Designing a minibinder against Staphylococcus mevalonate kinase

The target is mevalonate kinase from Staphylococcus: MKTLSLDGYMVVIDTGVKGSTRQAVEDVHKLCEDPQYMSHVKHIGKLVLRASDVIEHHNFEALADIFNECHADLKALTVSHDKIEQLMKIGKENGAIAGKLTGAGRGGSMLLLAKDLPTAKNIVKAVEKAGAAHTWIENLGG

The starting binder is: GEEEVEEFVRVFEGFFDPVAELRELAELRDAGRLSPEDFRERKRAILELLTPADPLASLGRVAAANADDPTITPSEVLRRAAERLRQ

In silico complex, binder last:
Amino acid sequence: MKTLSLDGYMVVIDTGVKGSTRQAVEDVHKLCEDPQYMSHVKHIGKLVLRASDVIEHHNFEALADIFNECHADLKALTVSHDKIEQLMKIGKENGAIAGKLTGAGRGGSMLLLAKDLPTAKNIVKAVEKAGAAHTWIENLGG
Amino acid sequence: GEEEVEEFVRVFEGFFDPVAELRELAELRDAGRLSPEDFRERKRAILELLTPADPLASLGRVAAANADDPTITPSEVLRRAAERLRQ
Repeated sequence: MKTLSLDGYMVVIDTGVKGSTRQAVEDVHKLCEDPQYMSHVKHIGKLVLRASDVIEHHNFEALADIFNECHADLKALTVSHDKIEQLMKIGKENGAIAGKLTGAGRGGSMLLLAKDLPTAKNIVKAVEKAGAAHTWIENLGG
Repeated sequence: GEEEVEEFVRVFEGFFDPVAELRELAELRDAGRLSPEDFRERKRAILELLTPADPLASLGRVAAANADDPTITPSEVLRRAAERLRQ
């Protein structure tokens, strides 16, 4: 078994907004009667498969691309939230190279990726000023 | 339909939350209750699940695996995704 080692940092953010898994899944189920929306769901599945390979090969930049693509699909499926988008924008203005919501969406938690610790700390400072309920930084290399 | 949504949500909400698990692991490491090697191993497992822990990622894996089947419905995707989570 190979040890995960990605040269980068992840900022985990609790937005403070509570979402509903049931409502999100129900809304997506209704949308997917239209193949255009089902194609977004299929693409997320392909990204999950690519993520496993990217992690195995220690490719932080490719993981960042996957996060951004995944979030775009989730947003198109209507499961983002104004607070998530606000914090995403703030994080990227402060050096985040990628981000995505995690869990069911419509609130909850989100992830941002940064190349180094000083950048991750700047992101934390900015999102906390904007009202994030809780943040912490994880070193993906250790 | 509605029955498949209910079943998937019930199964998914019984599934662990990898963000909460990663936070708990980090707290154990900081308290000295988890060796650095054990932390890294458990972190790796959790990080590989961060995308799959998204309920739409669970649906996506099923939809992608059946991309060539024009007869598969959103309700069937939900049903199969719930089965995969139970495993």

Every structure and outcome here comes from computation, not from measured binding.

1. What does P74Q do to the starting design? P74, in the binder's fifth helix, rests against target C32 and M38. The variant scores far below the start and is dropped. No reliable bound structure emerges, but a flexible, polar glutamine is plausibly a poor substitute for a compact ring on this nonpolar patch.

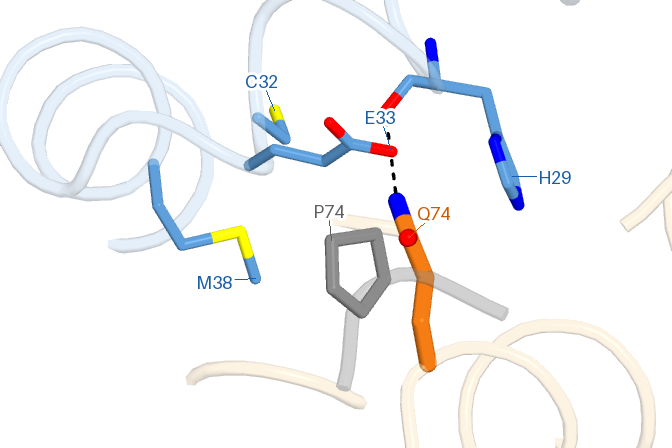
P74Q is shown near target H29, C32, E33 and M38, with the old side chain gray, the new one orange and the target residues blue. Only one of the repeated predictions is pictured each time, with dashes for its possible hydrogen bonds; the text follows the consensus of the predictions, so the two can differ.

2. How does V19P fare in the binder's second helix? The valine only grazes target V12, T102 and S109. The substitution is predicted to weaken binding, so the start remains the current lead. The binder cannot be placed with confidence, perhaps because proline, which lacks a backbone NH, disturbs the helix.

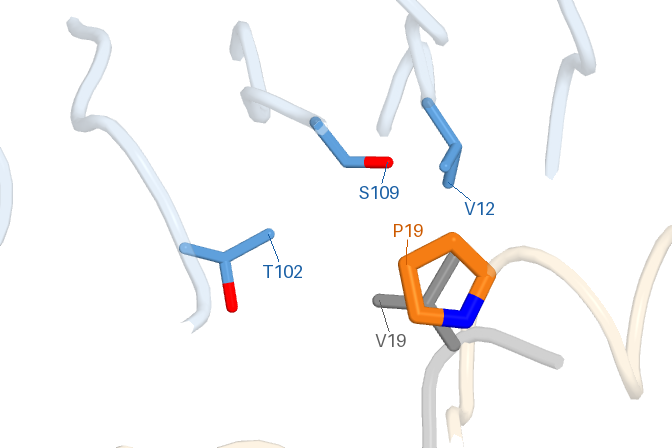
V19P is shown with target V12, T102 and S109.

3. What happens when V5G and L78V arrive together? Binder V5, in the first helix, lies against target E26 and H29, while binder L78 meets the same histidine from the fifth. The pair scores far below the current lead and is discarded. The bound arrangement is uncertain. Shortening both side chains probably removes packing around target H29, though neither substitution can be blamed alone.

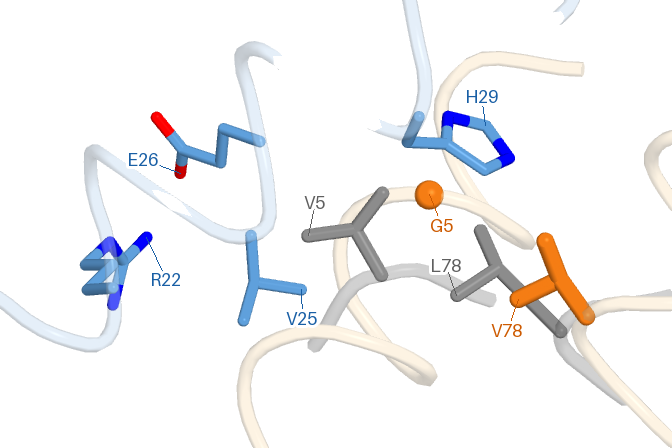
V5G and L78V are shown with target R22, V25, E26 and H29.

4. What is the effect of A64E in the binder's fourth helix? The alanine sits against target G45. This substitution is predicted to boost binding, and the variant becomes the current lead. Glutamate keeps that contact and also reaches target K46, whose positive charge likely suits an acidic neighbor.

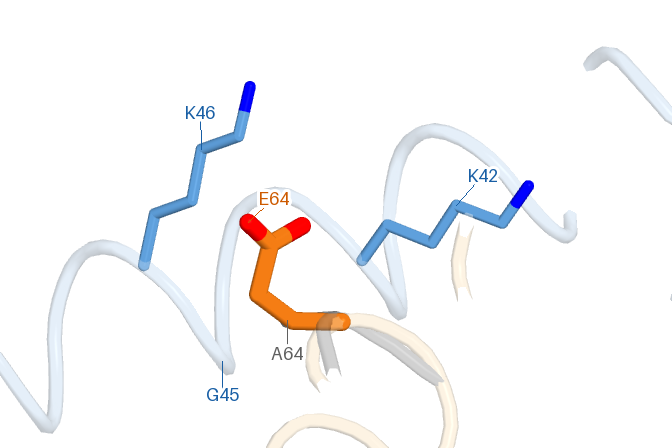
A64E is shown with target K42, G45 and K46.

5. Does the hydroxyl added by F12Y matter? Binder F12, in the first helix, touches target T21. The variant scores above the current lead and replaces it. Tyrosine touches the same threonine, so the local contacts do not explain the gain. A small repositioning may contribute: binder V19 and E48 now meet target T102 and L4, respectively, while binder T51 leaves target V48.

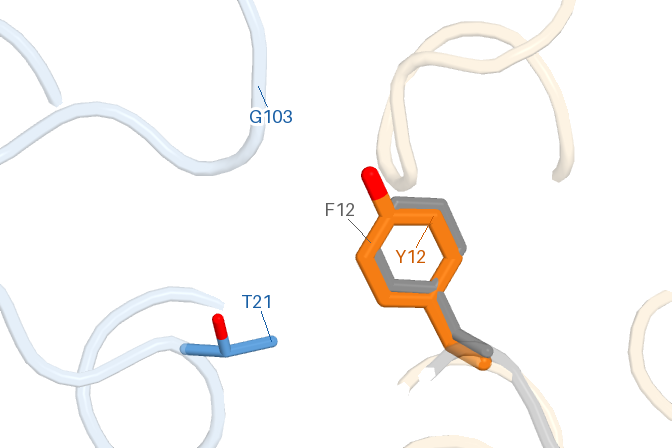
F12Y is shown with target T21 and G103.

6. What comes of A57W in the binder's fourth helix? The alanine just brushes target I44 and V48. Tryptophan is predicted to diminish binding and is not kept. It presses against target I44, V48, C70 and K100, but the new contacts of binder V19 and E48 disappear. The bulky ring may gain local packing by displacing other parts of the binder.

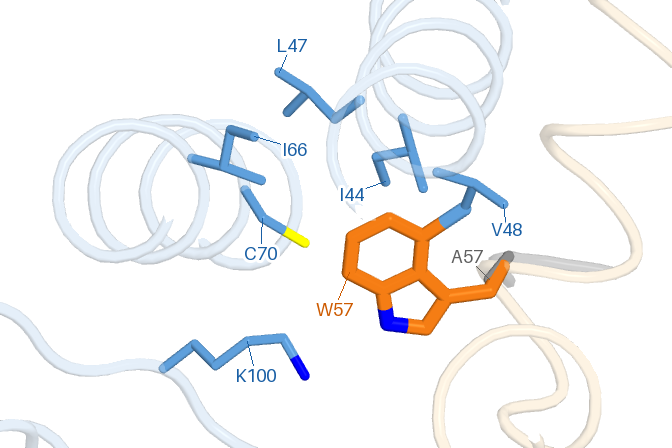
A57W is shown with target I44, L47, V48, I66, C70 and K100.

7. How does V19R compare? In the current lead, binder V19 lies against target T102. Arginine scores below valine, which stays. The threonine contact survives, but among other shifts, binder R29 loses its salt bridge to target E138. Accommodating a long, charged side chain may unsettle the second helix.

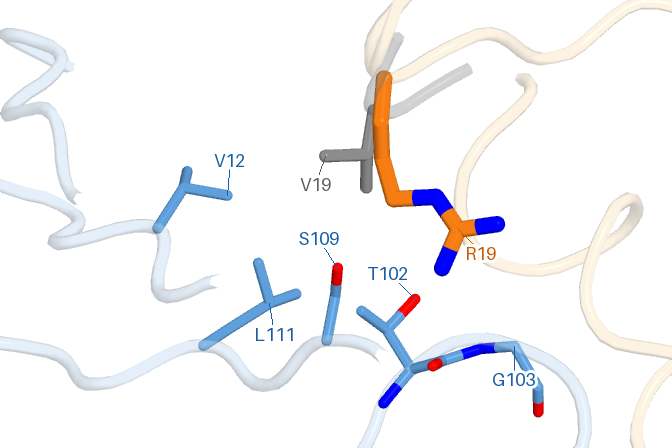
V19R is shown with target V12, T102, G103, S109 and L111.

8. What about R29K with V77L? Binder R29 forms that salt bridge to target E138, and binder V77, in the fifth helix, scarcely reaches target M38. The pair is predicted to weaken binding and is set aside. Leucine settles against the methionine, but lysine finds no lasting partner. Losing the bridge may outweigh the added packing, although the effects are not separated.

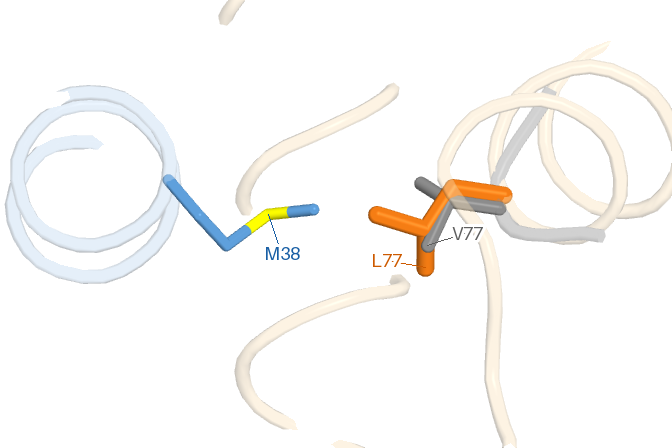
V77L is shown beside target M38.

9. Where do A57E and E64K take the design? Binder A57 lightly touches target I44 and V48, and binder E64 contacts target G45 and K46. The result scores far below the current lead, which stands. With no dependable bound structure, two explanations remain plausible: an acid beside nonpolar residues, and a lysine facing the positive target K46.

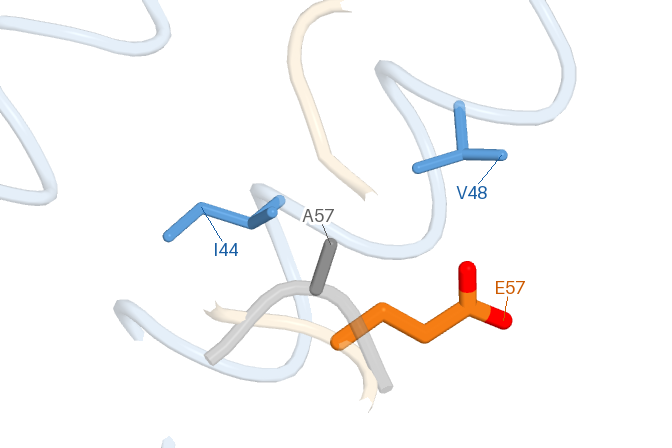
A57E is shown with target I44 and V48.

10. How does A57W behave alongside A67Q? Binder A57 skims target I44 and V48, while binder A67, in a loop, skims target K42. This combination is predicted to diminish binding and is dropped. Tryptophan meets target I44 and L74, and glutamine meets target K42. Binder V19 and E48 lose contacts as they do with A57W alone, again suggesting too much bulk.

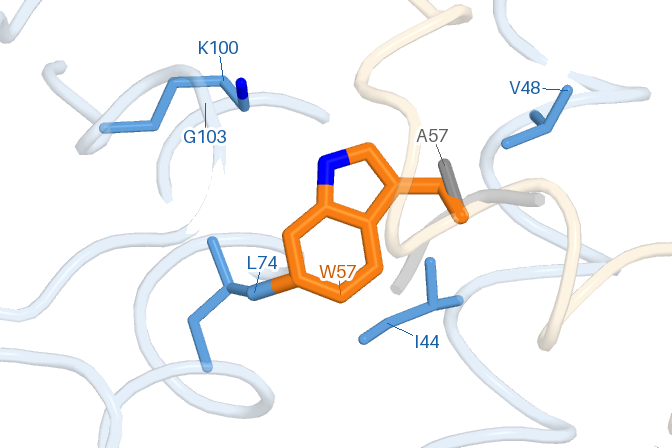
A57W is shown with target I44, V48, L74, K100 and G103.

11. What do F39E and A67E do together? Binder F39, in the third helix, leans on target E138, and binder A67 hardly contacts target K42. The pair is predicted to strengthen binding, and both join the current lead. Binder E67 forms a salt bridge with target K46, while binder E39 sits near the like charge of target E138. The bridge may outweigh that repulsion, but neither substitution is tested alone.

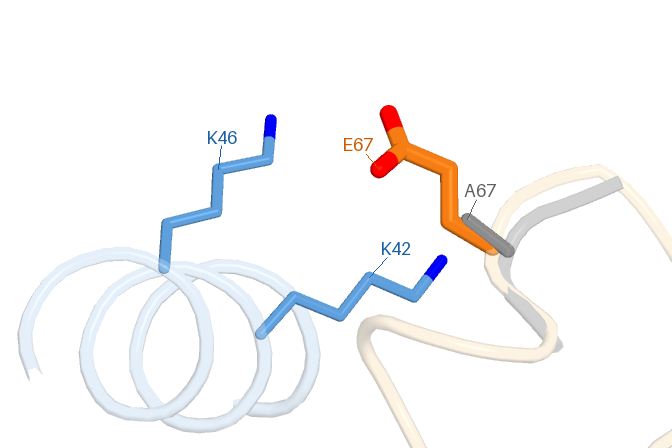
A67E is shown with target K42 and K46.

12. What follows from V9Y and K43N? Binder V9, in the first helix, touches target R22 and V25. Binder K43, in the third, makes a salt bridge to target E138 and a hydrogen bond to the backbone of target N139. The variant scores about level with the current lead and is not adopted. Tyrosine contacts target T21 and R22, and asparagine contacts target L4. Binder R42 now pairs with target E138, possibly compensating for the lysine.

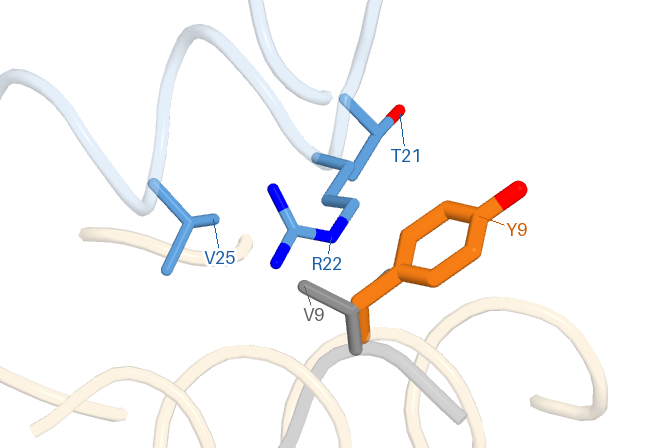
V9Y is shown with target T21, R22 and V25.

13. How do E48T and P74I play out? Binder E48, in the third helix, rests on target I55, and binder P74 on target C32 and M38. Predicted binding is essentially unchanged, so the current lead stays. Threonine only brushes target I55, while isoleucine keeps both of proline's contacts and adds target H29. Set beside P74Q, this suggests that nonpolar character matters more here than the ring itself.

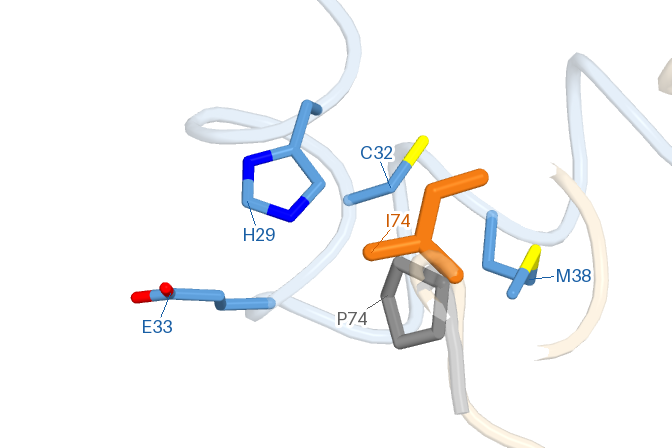
P74I is shown with target H29, C32, E33 and M38.

14. What results from R44Q and D54N? Binder R44, in the third helix, grazes target M1, T3 and L4. Binder D54, in a loop, forms a salt bridge with target K100 and hydrogen bonds to target T102 and the G103 backbone. The pair scores below the current lead and is rejected. Glutamine lies against target L4 and asparagine against target G103, but aspartate's bridge and hydrogen bonds are gone. That loss is the likelier cause, though it is not isolated.

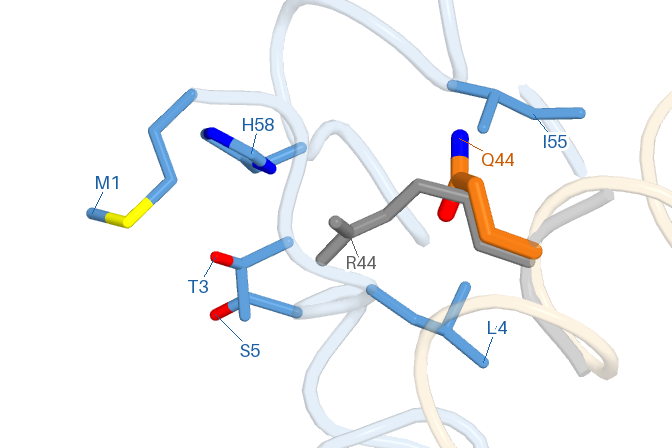
R44Q is shown with target M1, T3, L4, S5, I55 and H58.

15. Does A65E make a difference? This alanine in the binder's fourth helix has no consistent target partner. The substitution is predicted to weaken binding and is left out. Glutamate has no partner either, and the contacts do not explain the decline.

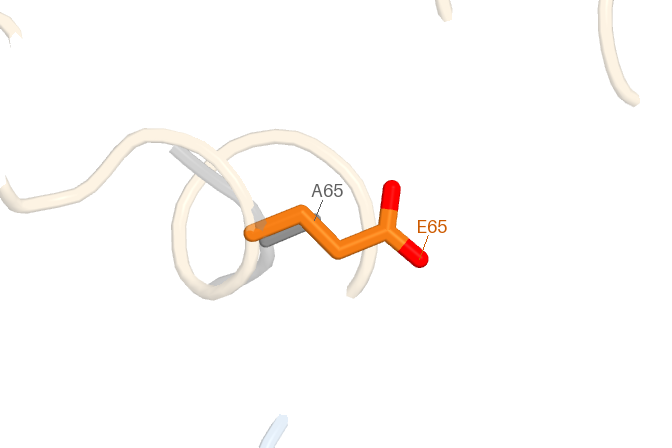
A65E is shown with no target residue close enough to draw.

16. What is the outcome of K43R with L47Y in the third helix? Binder K43 interacts with target E138 and the N139 backbone, and binder L47 touches target I55 and L140. Scoring above the current lead, this variant takes its place. Arginine lies along target L4 and hydrogen bonds to its backbone, while tyrosine keeps the contact with target I55. Binder R23 also reaches target H134, and binder R29 bonds to the backbone of target I137, so the gain may reflect a broader resettling.

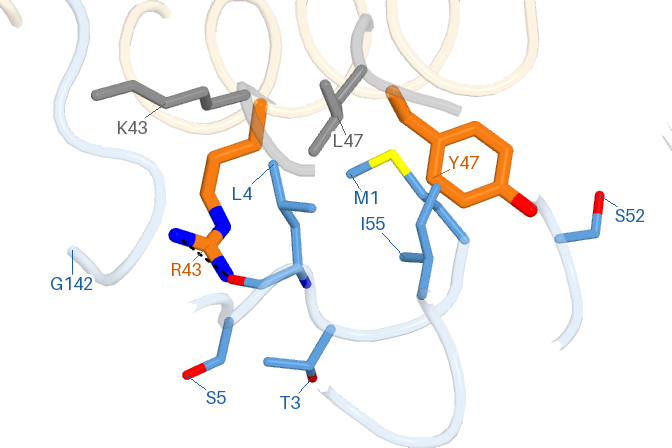
K43R and L47Y are shown with target M1, T3, L4, S5, S52, I55 and G142.

17. What if R43K and E64A restore two starting residues? Binder R43 engages target L4, and binder E64 touches target G45 and K46. The score stays about the same, and the current lead is retained. Lysine only skims target M1 and L4, and alanine keeps just target G45. Neither replaced residue appears essential in this setting, perhaps partly because binder E67 already pairs with target K46.

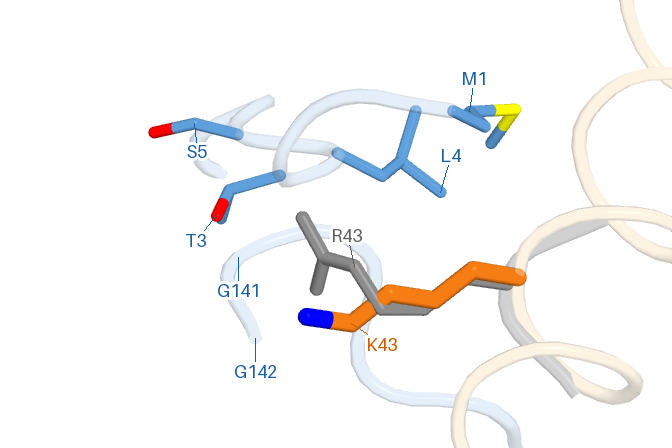
R43K is shown with target M1, T3, L4, S5, G141 and G142.

18. How does the design respond to R23L and L78Q? Binder R23, in the second helix, forms a salt bridge with target D14 and lies against target H134 and W136. Binder L78 rests on target H29. The pair is predicted to diminish binding sharply and is discarded. Leucine retains only target W136, glutamine still touches target H29, and binder D54 loses its hydrogen bonds. The lost polar interactions probably matter, though each substitution's share is unknown.

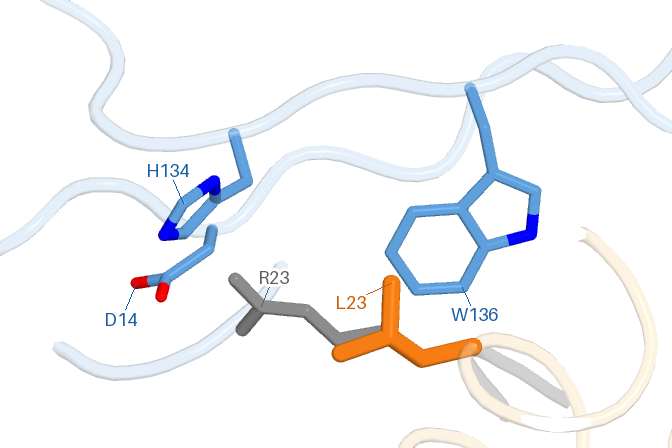
R23L is shown with target D14, H134 and W136.

The best design overall comes from trial 16. It carries F12Y, F39E, K43R, L47Y, A64E and A67E, and scores far above the start.

Its sequence is: GEEEVEEFVRVYEGFFDPVAELRELAELRDAGRLSPEDERERRRAIYELLTPADPLASLGRVAEANEDDPTITPSEVLRRAAERLRQ

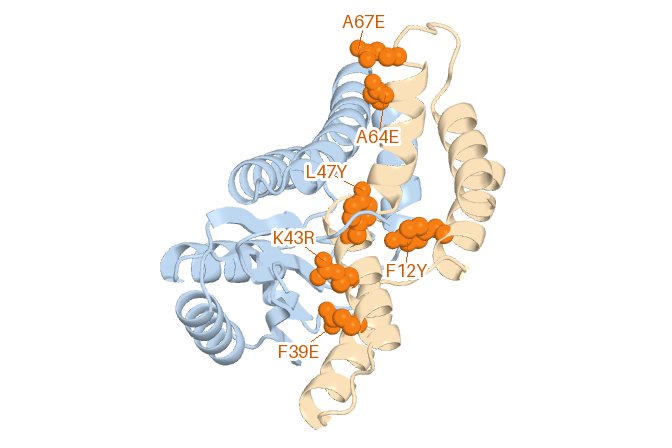
The final complex is shown with the target pale blue, the binder pale orange and the side chains that differ from the start as orange spheres.

The predictions favor a binder that matches this target's charges site by site. That means aspartate at binder position 54 for target K100, T102 and G103, arginines at binder 23 and 29 for target D14 and E138, and an acid at binder 64 or 67 near target K46. Much of this evidence comes from paired substitutions, as does the support for binder R43 and Y47 beside target L4 and I55. Binder E2 and E6 also pair with target R22 in the model, though neither is varied.

For packing, the predictions favor nonpolar proline or isoleucine at binder 74 against target C32 and M38, and keeping binder V5 and L78 around target H29. They also prefer tyrosine at binder 12, valine at 19 and alanine at 57 and 65. Binder L50 and L56, both untested, sit on hydrophobic target patches around L63 and L74, respectively.

The changes to avoid in the binder are tryptophan at 57, proline or arginine at 19, glutamine at 74 and glutamate at 65, along with the combination of an acid at 57 and lysine at 64. Extra local contacts do not reliably improve predicted binding when established interactions are lost elsewhere.